Substitutions in a nanobody against a Propioniciclava MGMT family protein

The target is an MGMT family protein from Propioniciclava, possibly a single domain of it. Its site combines an arginine-bearing helix with a neighbouring loop of mostly small residues. All structures and binding changes here are computed from predicted interfaces, not measured.

Target: MPPEHADAIARVLLAVSVIPAGRVATYGDIGRVAGVGPRQVGAVLRDHDEREQGASVPWWRVLSASGTSPVLDAARPFWDAEGITVDASGRGCRLRAYRADPHQLAADYAAALTAGAAGPDGRGVTLS

Starting nanobody: EVQLVESGGGLVQAGGSLRLSCVASGITVSDSALAWYRQPPGNERDWVATIFGRRIDYADSVKGRFTVSRDNAKNTLYLQMNSLEPEDTATYYCWDFFDDIWGQGTLVTVSS

Co-folded model of the target and the binder:
């Protein structure tokens, strides 16, 4: 699945990159924008985090459908900086308070695709 | 189709040990973010532990007593539970963060 998976990787990373600071999205939200399933979103982010060791895309803004994070301890410094408060469960945040608007997310993703593909002099523009 | 199946539950005396298994199909355990949760009788599900890549995190109430591991060849996640207390009595579930899929659960009863 390398060619299709490689395309999916780029789409997932771009969709995650447009989540606004202080907002979150579920694996399903990103999947709907990027045209993949939530499991593929999770796998891409897992592999990206292990390779990139840092904040090249805002992986800390992507949560389960219940608002939990599998990497909460690593995410907390970023959440603190962005004003995302851990909920009573201690494992996530209240999605109702922080979830990015799905329609705006889809629009921002589409704009980012167009900007990357249509760079003024043909050099493709890396978003972020 | 993603499926998680727990097993290994049973009745055990306080201070005893059990190992739970969660066999996965439709996903690869090593590529997933998986968690153990437990639901005590009459209560909501409580988080027990999470494994994601090389990270394993535990709830304070189980640290030092419970250990998560996986066997990639068997596509199985384990929960080794030692020094069991009556308060550990619950149905234990494994759960997949990415697809939001729960297993059917396995009952652990710890008698005093």
């Amino acid at each position: 699945m390398p060619p299709e998976h490689a395309d999916a990787i780029a789409r997932v990373l771009l969709a995650v990159s447009v989540i606004p600071a202080g907002r979150v999205a579920t694996y399903g939200d990103i999947g709907r924008v990027a045209g993949v399933g939530p499991r593929q979103v999770g796998a891409v982010l897992r592999d990206h985090d292990e390779r990139e060791q840092g904040a090249s895309v805002p992986w800390w803004r992507v949560l389960s459908a219940s608002g939990t994070s599998p990497v909460l301890d690593a995410a907390r410094p970023f959440w603190d900086a962005e004003g995302i408060t851990v909920d009573a469960s201690g494992r996530g945040c209240r999605l109702r308070a922080y979830r990015a608007d799905p329609h705006q997310l889809a629009a921002d993703y589409a704009a980012a695709l167009t900007a990357g593909a249509a760079g003024p002099d043909g050099r493709g523009v890396t978003l972020s | 189709e993603v499926q998680l199946v727990e097993s290994g539950g049973g009745l055990v005396q306080a201070g005893g040990s059990l190992r739970l298994s969660c066999v996965a199909s439709g996903i690869t355990v090593s590529d997933s973010a998986l968690a153990w949760y437990r639901q005590p009788p009459g209560n909501e599900r409580d988080w027990v532990a999470t494994i994601f890549g090389r990270r394993i995190d535990y709830a304070d109430s189980v640290k030092g007593r419970f250990t998560v591991s996986r066997d990639n060849a068997k596509n199985t996640l384990y929960l080794q539970m030692n020094s069991l207390e009556p308060e550990d009595t619950a149905t234990y579930y494994c759960w997949d963060f990415f697809d939001d899929i729960w297993g059917q659960g396995t009952l652990v009863t710890v008698s005093s």

Numbering runs sequentially along each chain. Substitutions are always in the binder, and each trial builds on the best design so far.

Trial 1 makes F52W in CDR2 and D99Q in CDR3. F52 rests against target R46, P70 and V71, while D99 forms a salt bridge with target R39. The target is predicted to find this variant a looser partner. W52 additionally reaches target L45, but neutral Q99 only grazes R39, so the lost charge pairing may be the cost.

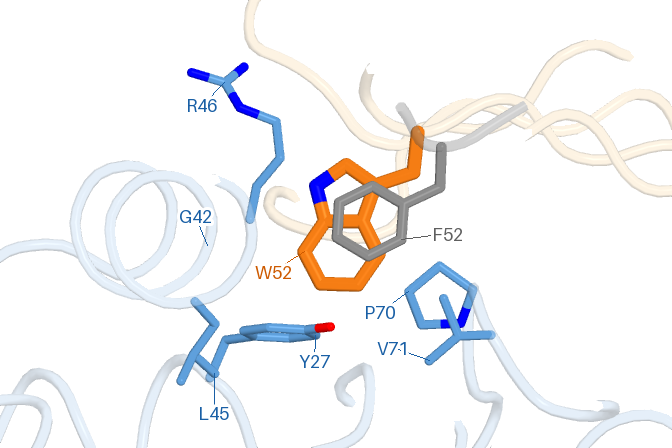
F52W near target L45, R46, P70 and V71, with the old side chain gray, the new one orange and target residues blue. The close-ups each come from a single predicted structure, whose polar contacts are dashed; only those that persist from model to model count as bonds in the text.

Trial 2 pairs I27Y, at a CDR1 residue lying against target R39, with F52S, removing the ring beside target R46, P70 and V71. Scoring places it above the starting design, and both substitutions carry forward. Binder Y27 stays against R39, while S52 makes little contact. Binder S32 gains a backbone hydrogen bond to R46, and D31 loses its salt bridge there. The ring at 52 appears dispensable.

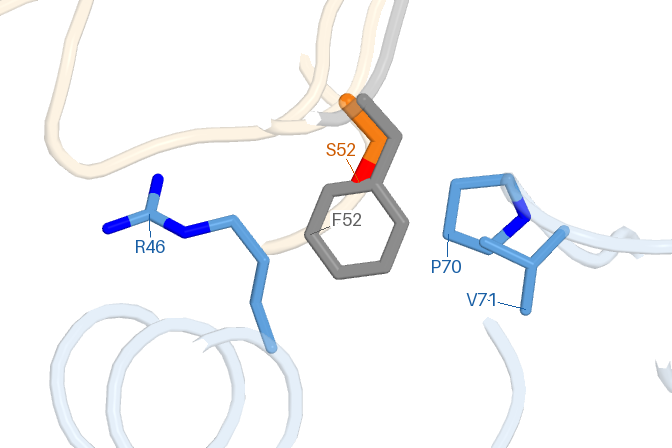
F52S beside target R46, P70 and V71.

Trial 3 tries S52K and F98D. S52 skims target R46, P70 and V71, and F98 in CDR3 sits against target Y27, R39 and G42. As modeled, the pair appears to impair binding severely. No reliable complex emerges, but lysine near R46 could be repelled, and aspartate gives up a broad ring surface.

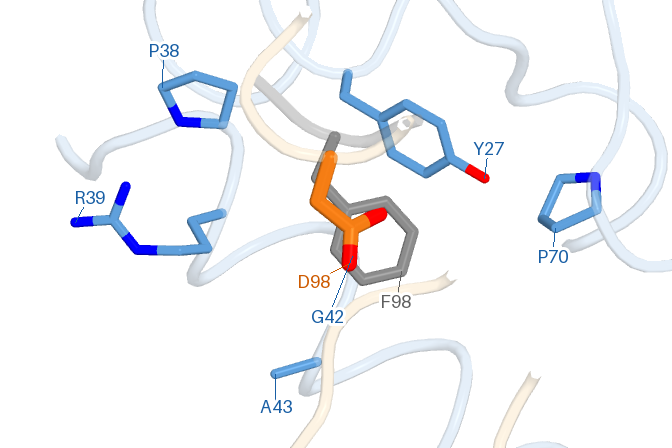
F98D overlaid on the earlier pose, near target Y27, R39 and G42.

Trial 4 combines F98D, at that same ring, with S30E, where the CDR1 serine has a backbone hydrogen bond to target R46. The predicted effect is much weaker binding. The binder's placement is again uncertain, and the shared F98D suggests that nearby arginines do not make an acid a good replacement for the ring.

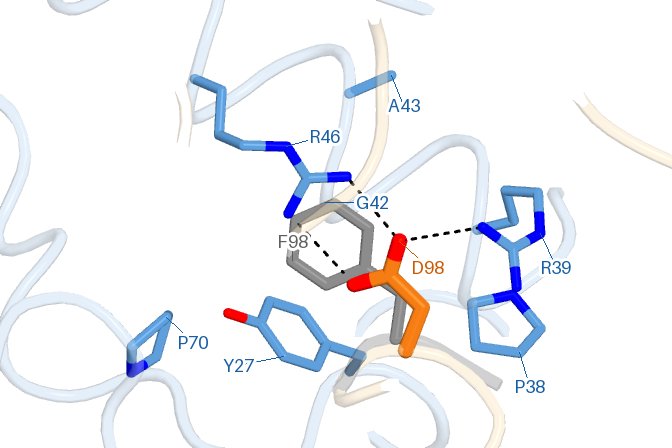
F98D near target Y27, R39, G42 and R46.

Trial 5 makes D31I and D57Y. D31 has a backbone hydrogen bond to target R46, and D57 in CDR2 lies near the similarly charged target D73. The predicted complex is far less tight than with the best design so far. No trustworthy arrangement results. Perhaps losing the acid near R46 outweighs any relief of repulsion at D73.

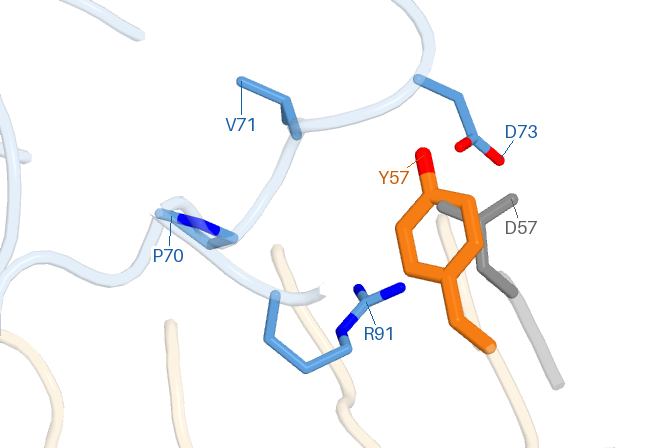
D57Y near target P70, V71, D73 and R91.

Trial 6 introduces T50F in CDR2 and W95D in CDR3, whose original residues contact target P70 and S64 respectively. The computed call is greatly weakened binding. The geometry is unresolved, though a ring could crowd P70, and aspartate would cover far less of the loop than tryptophan.

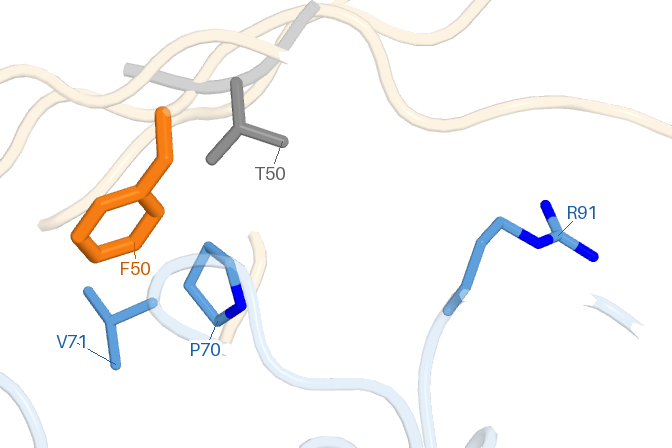
T50F near target P70, V71 and R91.

Trial 7 enlarges binder Y27, against target R39, and T50, against target P70, through Y27W and T50Y. The target should find this a much looser partner, by the model's prediction. With no dependable structure, I can only suspect that position 50 lacks room for a ring.

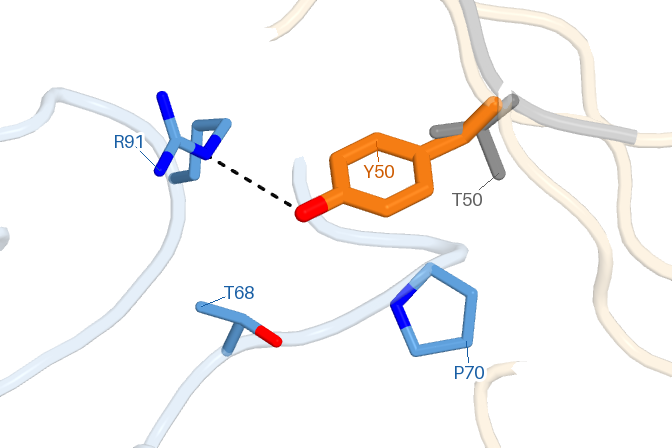
T50Y near target T68, P70 and R91.

Trial 8 makes S30T and F97L. S30 bonds through the backbone to target R46, and F97 in CDR3 covers target T68, S69 and P70. Scoring puts the pair far below the best design so far. T30 keeps its bond, while L97 leaves S69 and reaches target Y27 and S64. Binder D31, S32 and W95 pick up contacts, but D31 loses its backbone bond to R46 and A33 loses P70. Leucine may seat the loop less well than a flat ring.

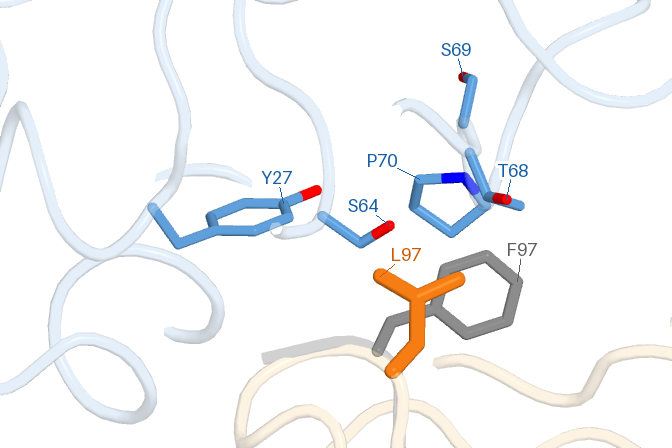
F97L among target Y27, S64, T68, S69 and P70.

Trial 9 applies Y27I, restoring the original residue against target R39, and F97Y, adding a hydroxyl to the ring on target T68, S69 and P70. In the model this appears to enhance binding, and both are kept. Each position retains its partners, while binder D31 regains its salt bridge with R46 and S32 loses its backbone bond there. The restored charge pair may help, though neither substitution is isolated.

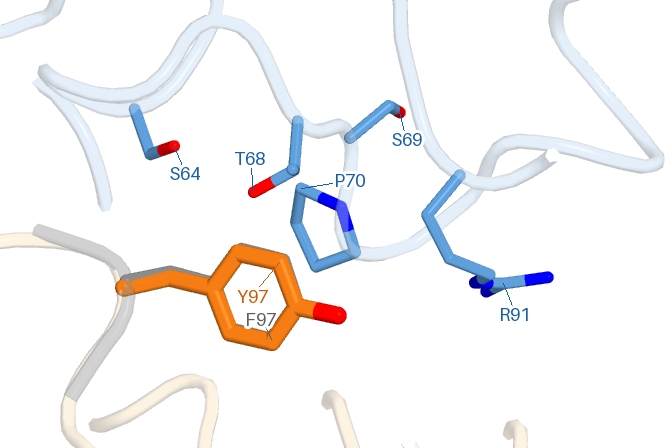
F97Y beside target T68, S69 and P70.

Trial 10 tests G26D and Y97P. G26 in CDR1 brushes target R39, and Y97 lies along target T68, S69 and P70. Binding is expected to get much weaker. The model cannot settle on a complex; plausibly proline removes the ring's coverage and constrains the CDR3 backbone.

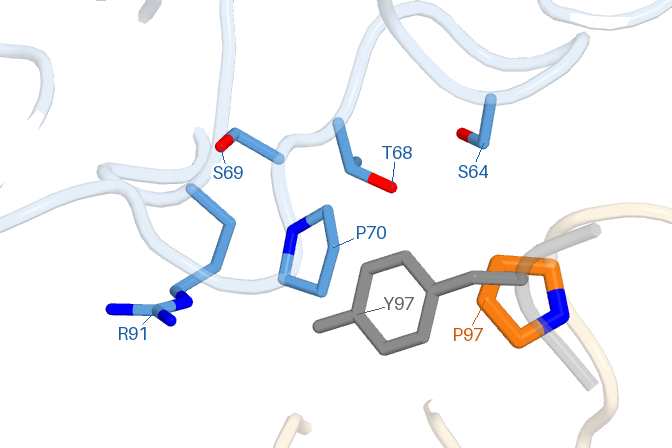
Y97P overlaid on the earlier pose, near target T68, S69 and P70.

Trial 11 brings together S30L, G53R and F98K. S30 has its backbone bond to target R46, G53 in CDR2 lightly touches target R46 and E50, and F98 meets target Y27, R39 and G42. The modeled complex is far less tight. Its arrangement is unreliable, but adding positive charges near target arginines is a plausible problem.

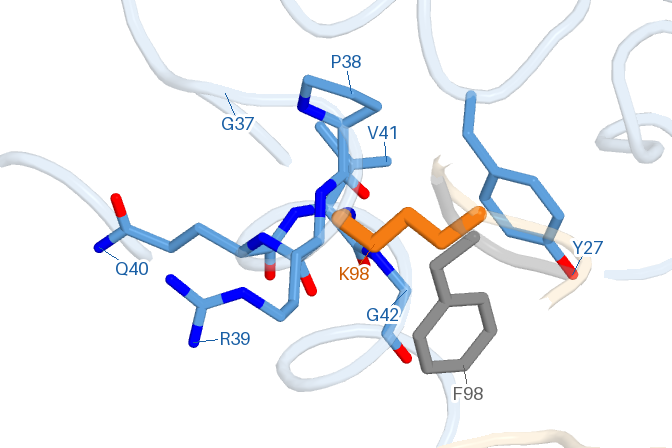
F98K overlaid on the earlier pose, near target Y27, R39 and G42.

Trial 12 makes A33L, at a CDR1 residue touching target P70, and G53S, at the edge of target R46 and E50. The prediction is sharply weakened binding. No convincing placement is found. Both positions may need to stay small, though either substitution could be responsible.

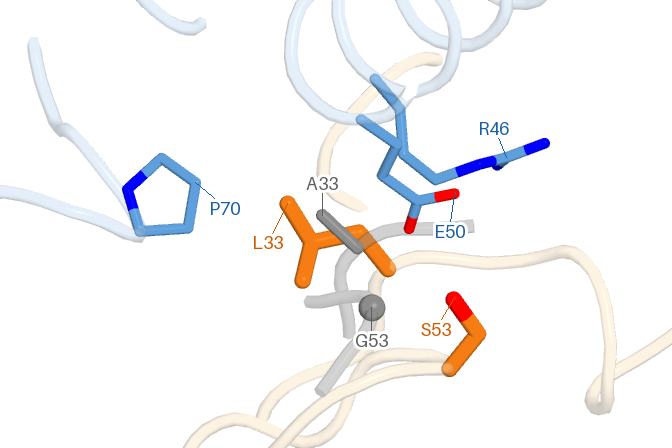
A33L and G53S near target R46, E50 and P70.

Trial 13 combines I27T, Y97K and D100E. I27 contacts target R39, Y97 covers target T68, S69 and P70, and D100 in CDR3 touches target A65. The target is predicted to find this a far looser partner. There are no dependable contacts to read, although losing the ring at 97 fits the earlier leucine and proline results.

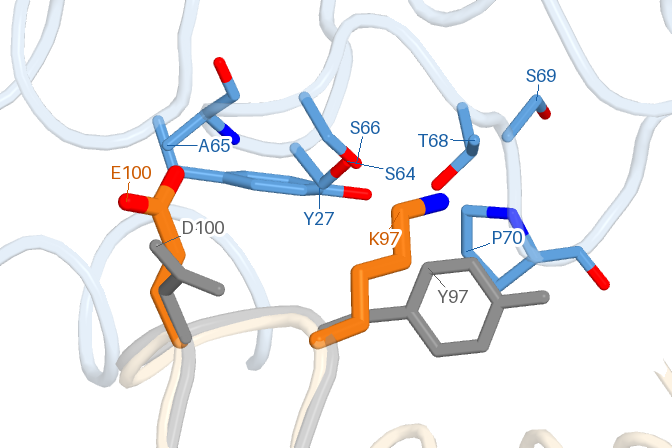
Y97K and D100E overlaid on the earlier pose, near target A65, T68, S69 and P70.

Trial 14 makes I27F, against target R39, plus R54H and R55K in CDR2. R54 grazes target E50, and R55 leans on target V71. Scoring ranks this above the best design so far, so all three carry forward. F27 stays on R39, H54 remains marginal at E50, and K55 lightly touches target D73 and A74. Binder S32 gains a hydrogen bond and D96 a salt bridge to R39, so fuller engagement of that arginine may explain the gain.

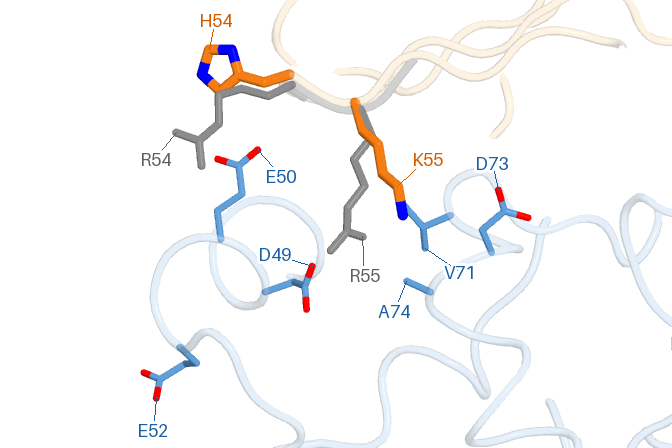
R55K and R54H near target E50, V71, D73 and A74.

Trial 15 pairs S30L with F98Y. S30 has its backbone bond to target R46, and F98 sits against target Y27, R39 and G42. As modeled, binding appears essentially unaffected, and neither is adopted. L30 loses the bond, while Y98 keeps the ring's contacts and hydrogen bonds to the G42 backbone. The changes may offset each other, and S30L now looks an unlikely main cause in trial 11.

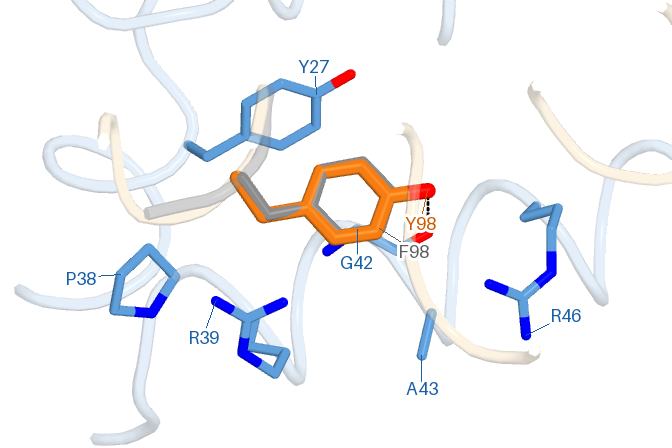
F98Y near target Y27, R39, G42 and R46.

Trial 16 makes F27Q, at the ring against target R39, and S52W, where serine skims target R46, P70 and V71. The expected effect is much weaker binding. Yet Q27 touches and hydrogen bonds to R39, and W52 presses against the serine's neighbours. These contacts do not explain the drop, though tryptophan at 52 also featured in trial 1's decline.

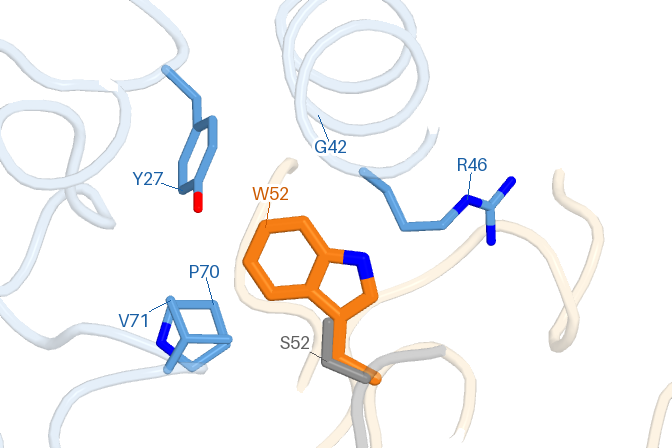
S52W beside target R46, P70 and V71.

Trial 17 tries T50M and W95Q, replacing the residues on target P70 and S64 respectively. The predicted complex is much less tight than with the best design so far. M50 still meets P70, but Q95 only brushes target S64, S66 and T68. Binder D100 gains hydrogen bonds to S66, which apparently cannot make up for the missing tryptophan or the longer residue at 50.

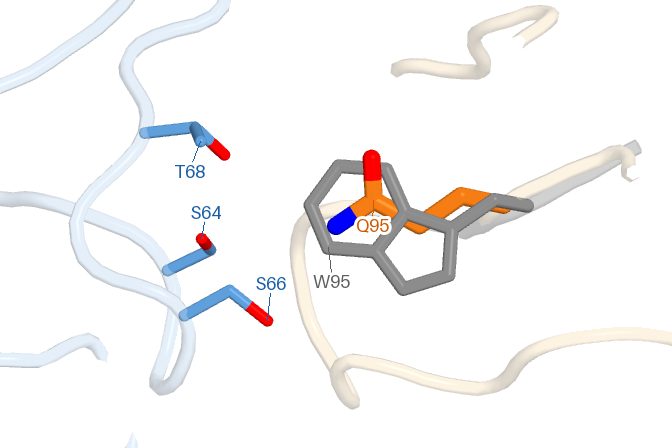
W95Q near target S64, S66 and T68.

Trial 18 makes F27I, against target R39, and F98L, against target Y27, R39 and G42. The computed call is strongly weakened binding. Both positions keep their partners, but binder S30 loses its backbone bond to R46 and S32 its hydrogen bond to R39. Isoleucine at 27 served in earlier best designs, which casts some suspicion on losing the ring at 98.

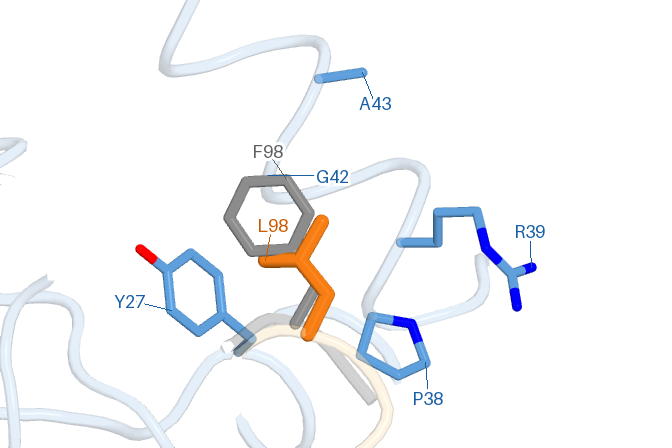
F98L near target Y27, R39 and G42.

The overall best is the trial 14 design, carrying I27F, F52S, R54H, R55K and F97Y relative to the start. Its modeled interface is confident, and it is predicted to bind far better than the starting nanobody.

Final nanobody: EVQLVESGGGLVQAGGSLRLSCVASGFTVSDSALAWYRQPPGNERDWVATISGHKIDYADSVKGRFTVSRDNAKNTLYLQMNSLEPEDTATYYCWDYFDDIWGQGTLVTVSS

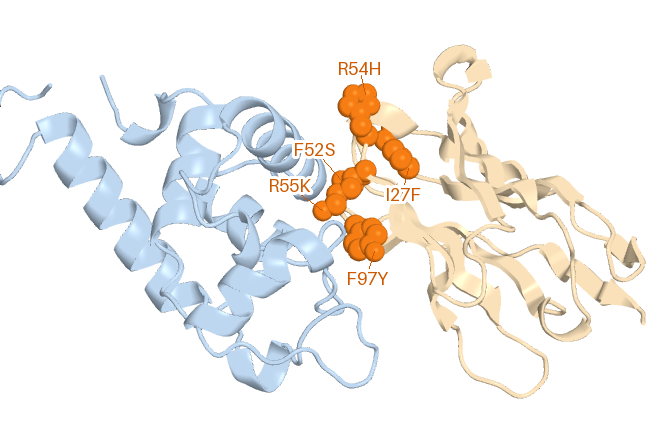
The final complex, with the target pale blue, the binder pale orange and side chains that differ from the start as orange spheres.

The predictions favor a binder that surrounds the target's arginines with acids and hydrogen bonding partners: D96, D99 and S32 at R39, and D31 and S30 at R46. Binder position 27 suits a nonpolar or aromatic side chain against R39. They also favor CDR3 rings, with W95 on target S64, tyrosine or phenylalanine at 97 along target T68 to P70, and phenylalanine or tyrosine at 98 against target Y27, R39 and G42.

Near target P70 and R46, the favored residues are small: binder A33, T50, S52 and G53. The predictions argue against bulk there, positive charges beside the arginines, and trading CDR3 rings for aliphatic, polar or charged side chains. Because substitutions always came in groups, these preferences are inferences from recurring patterns.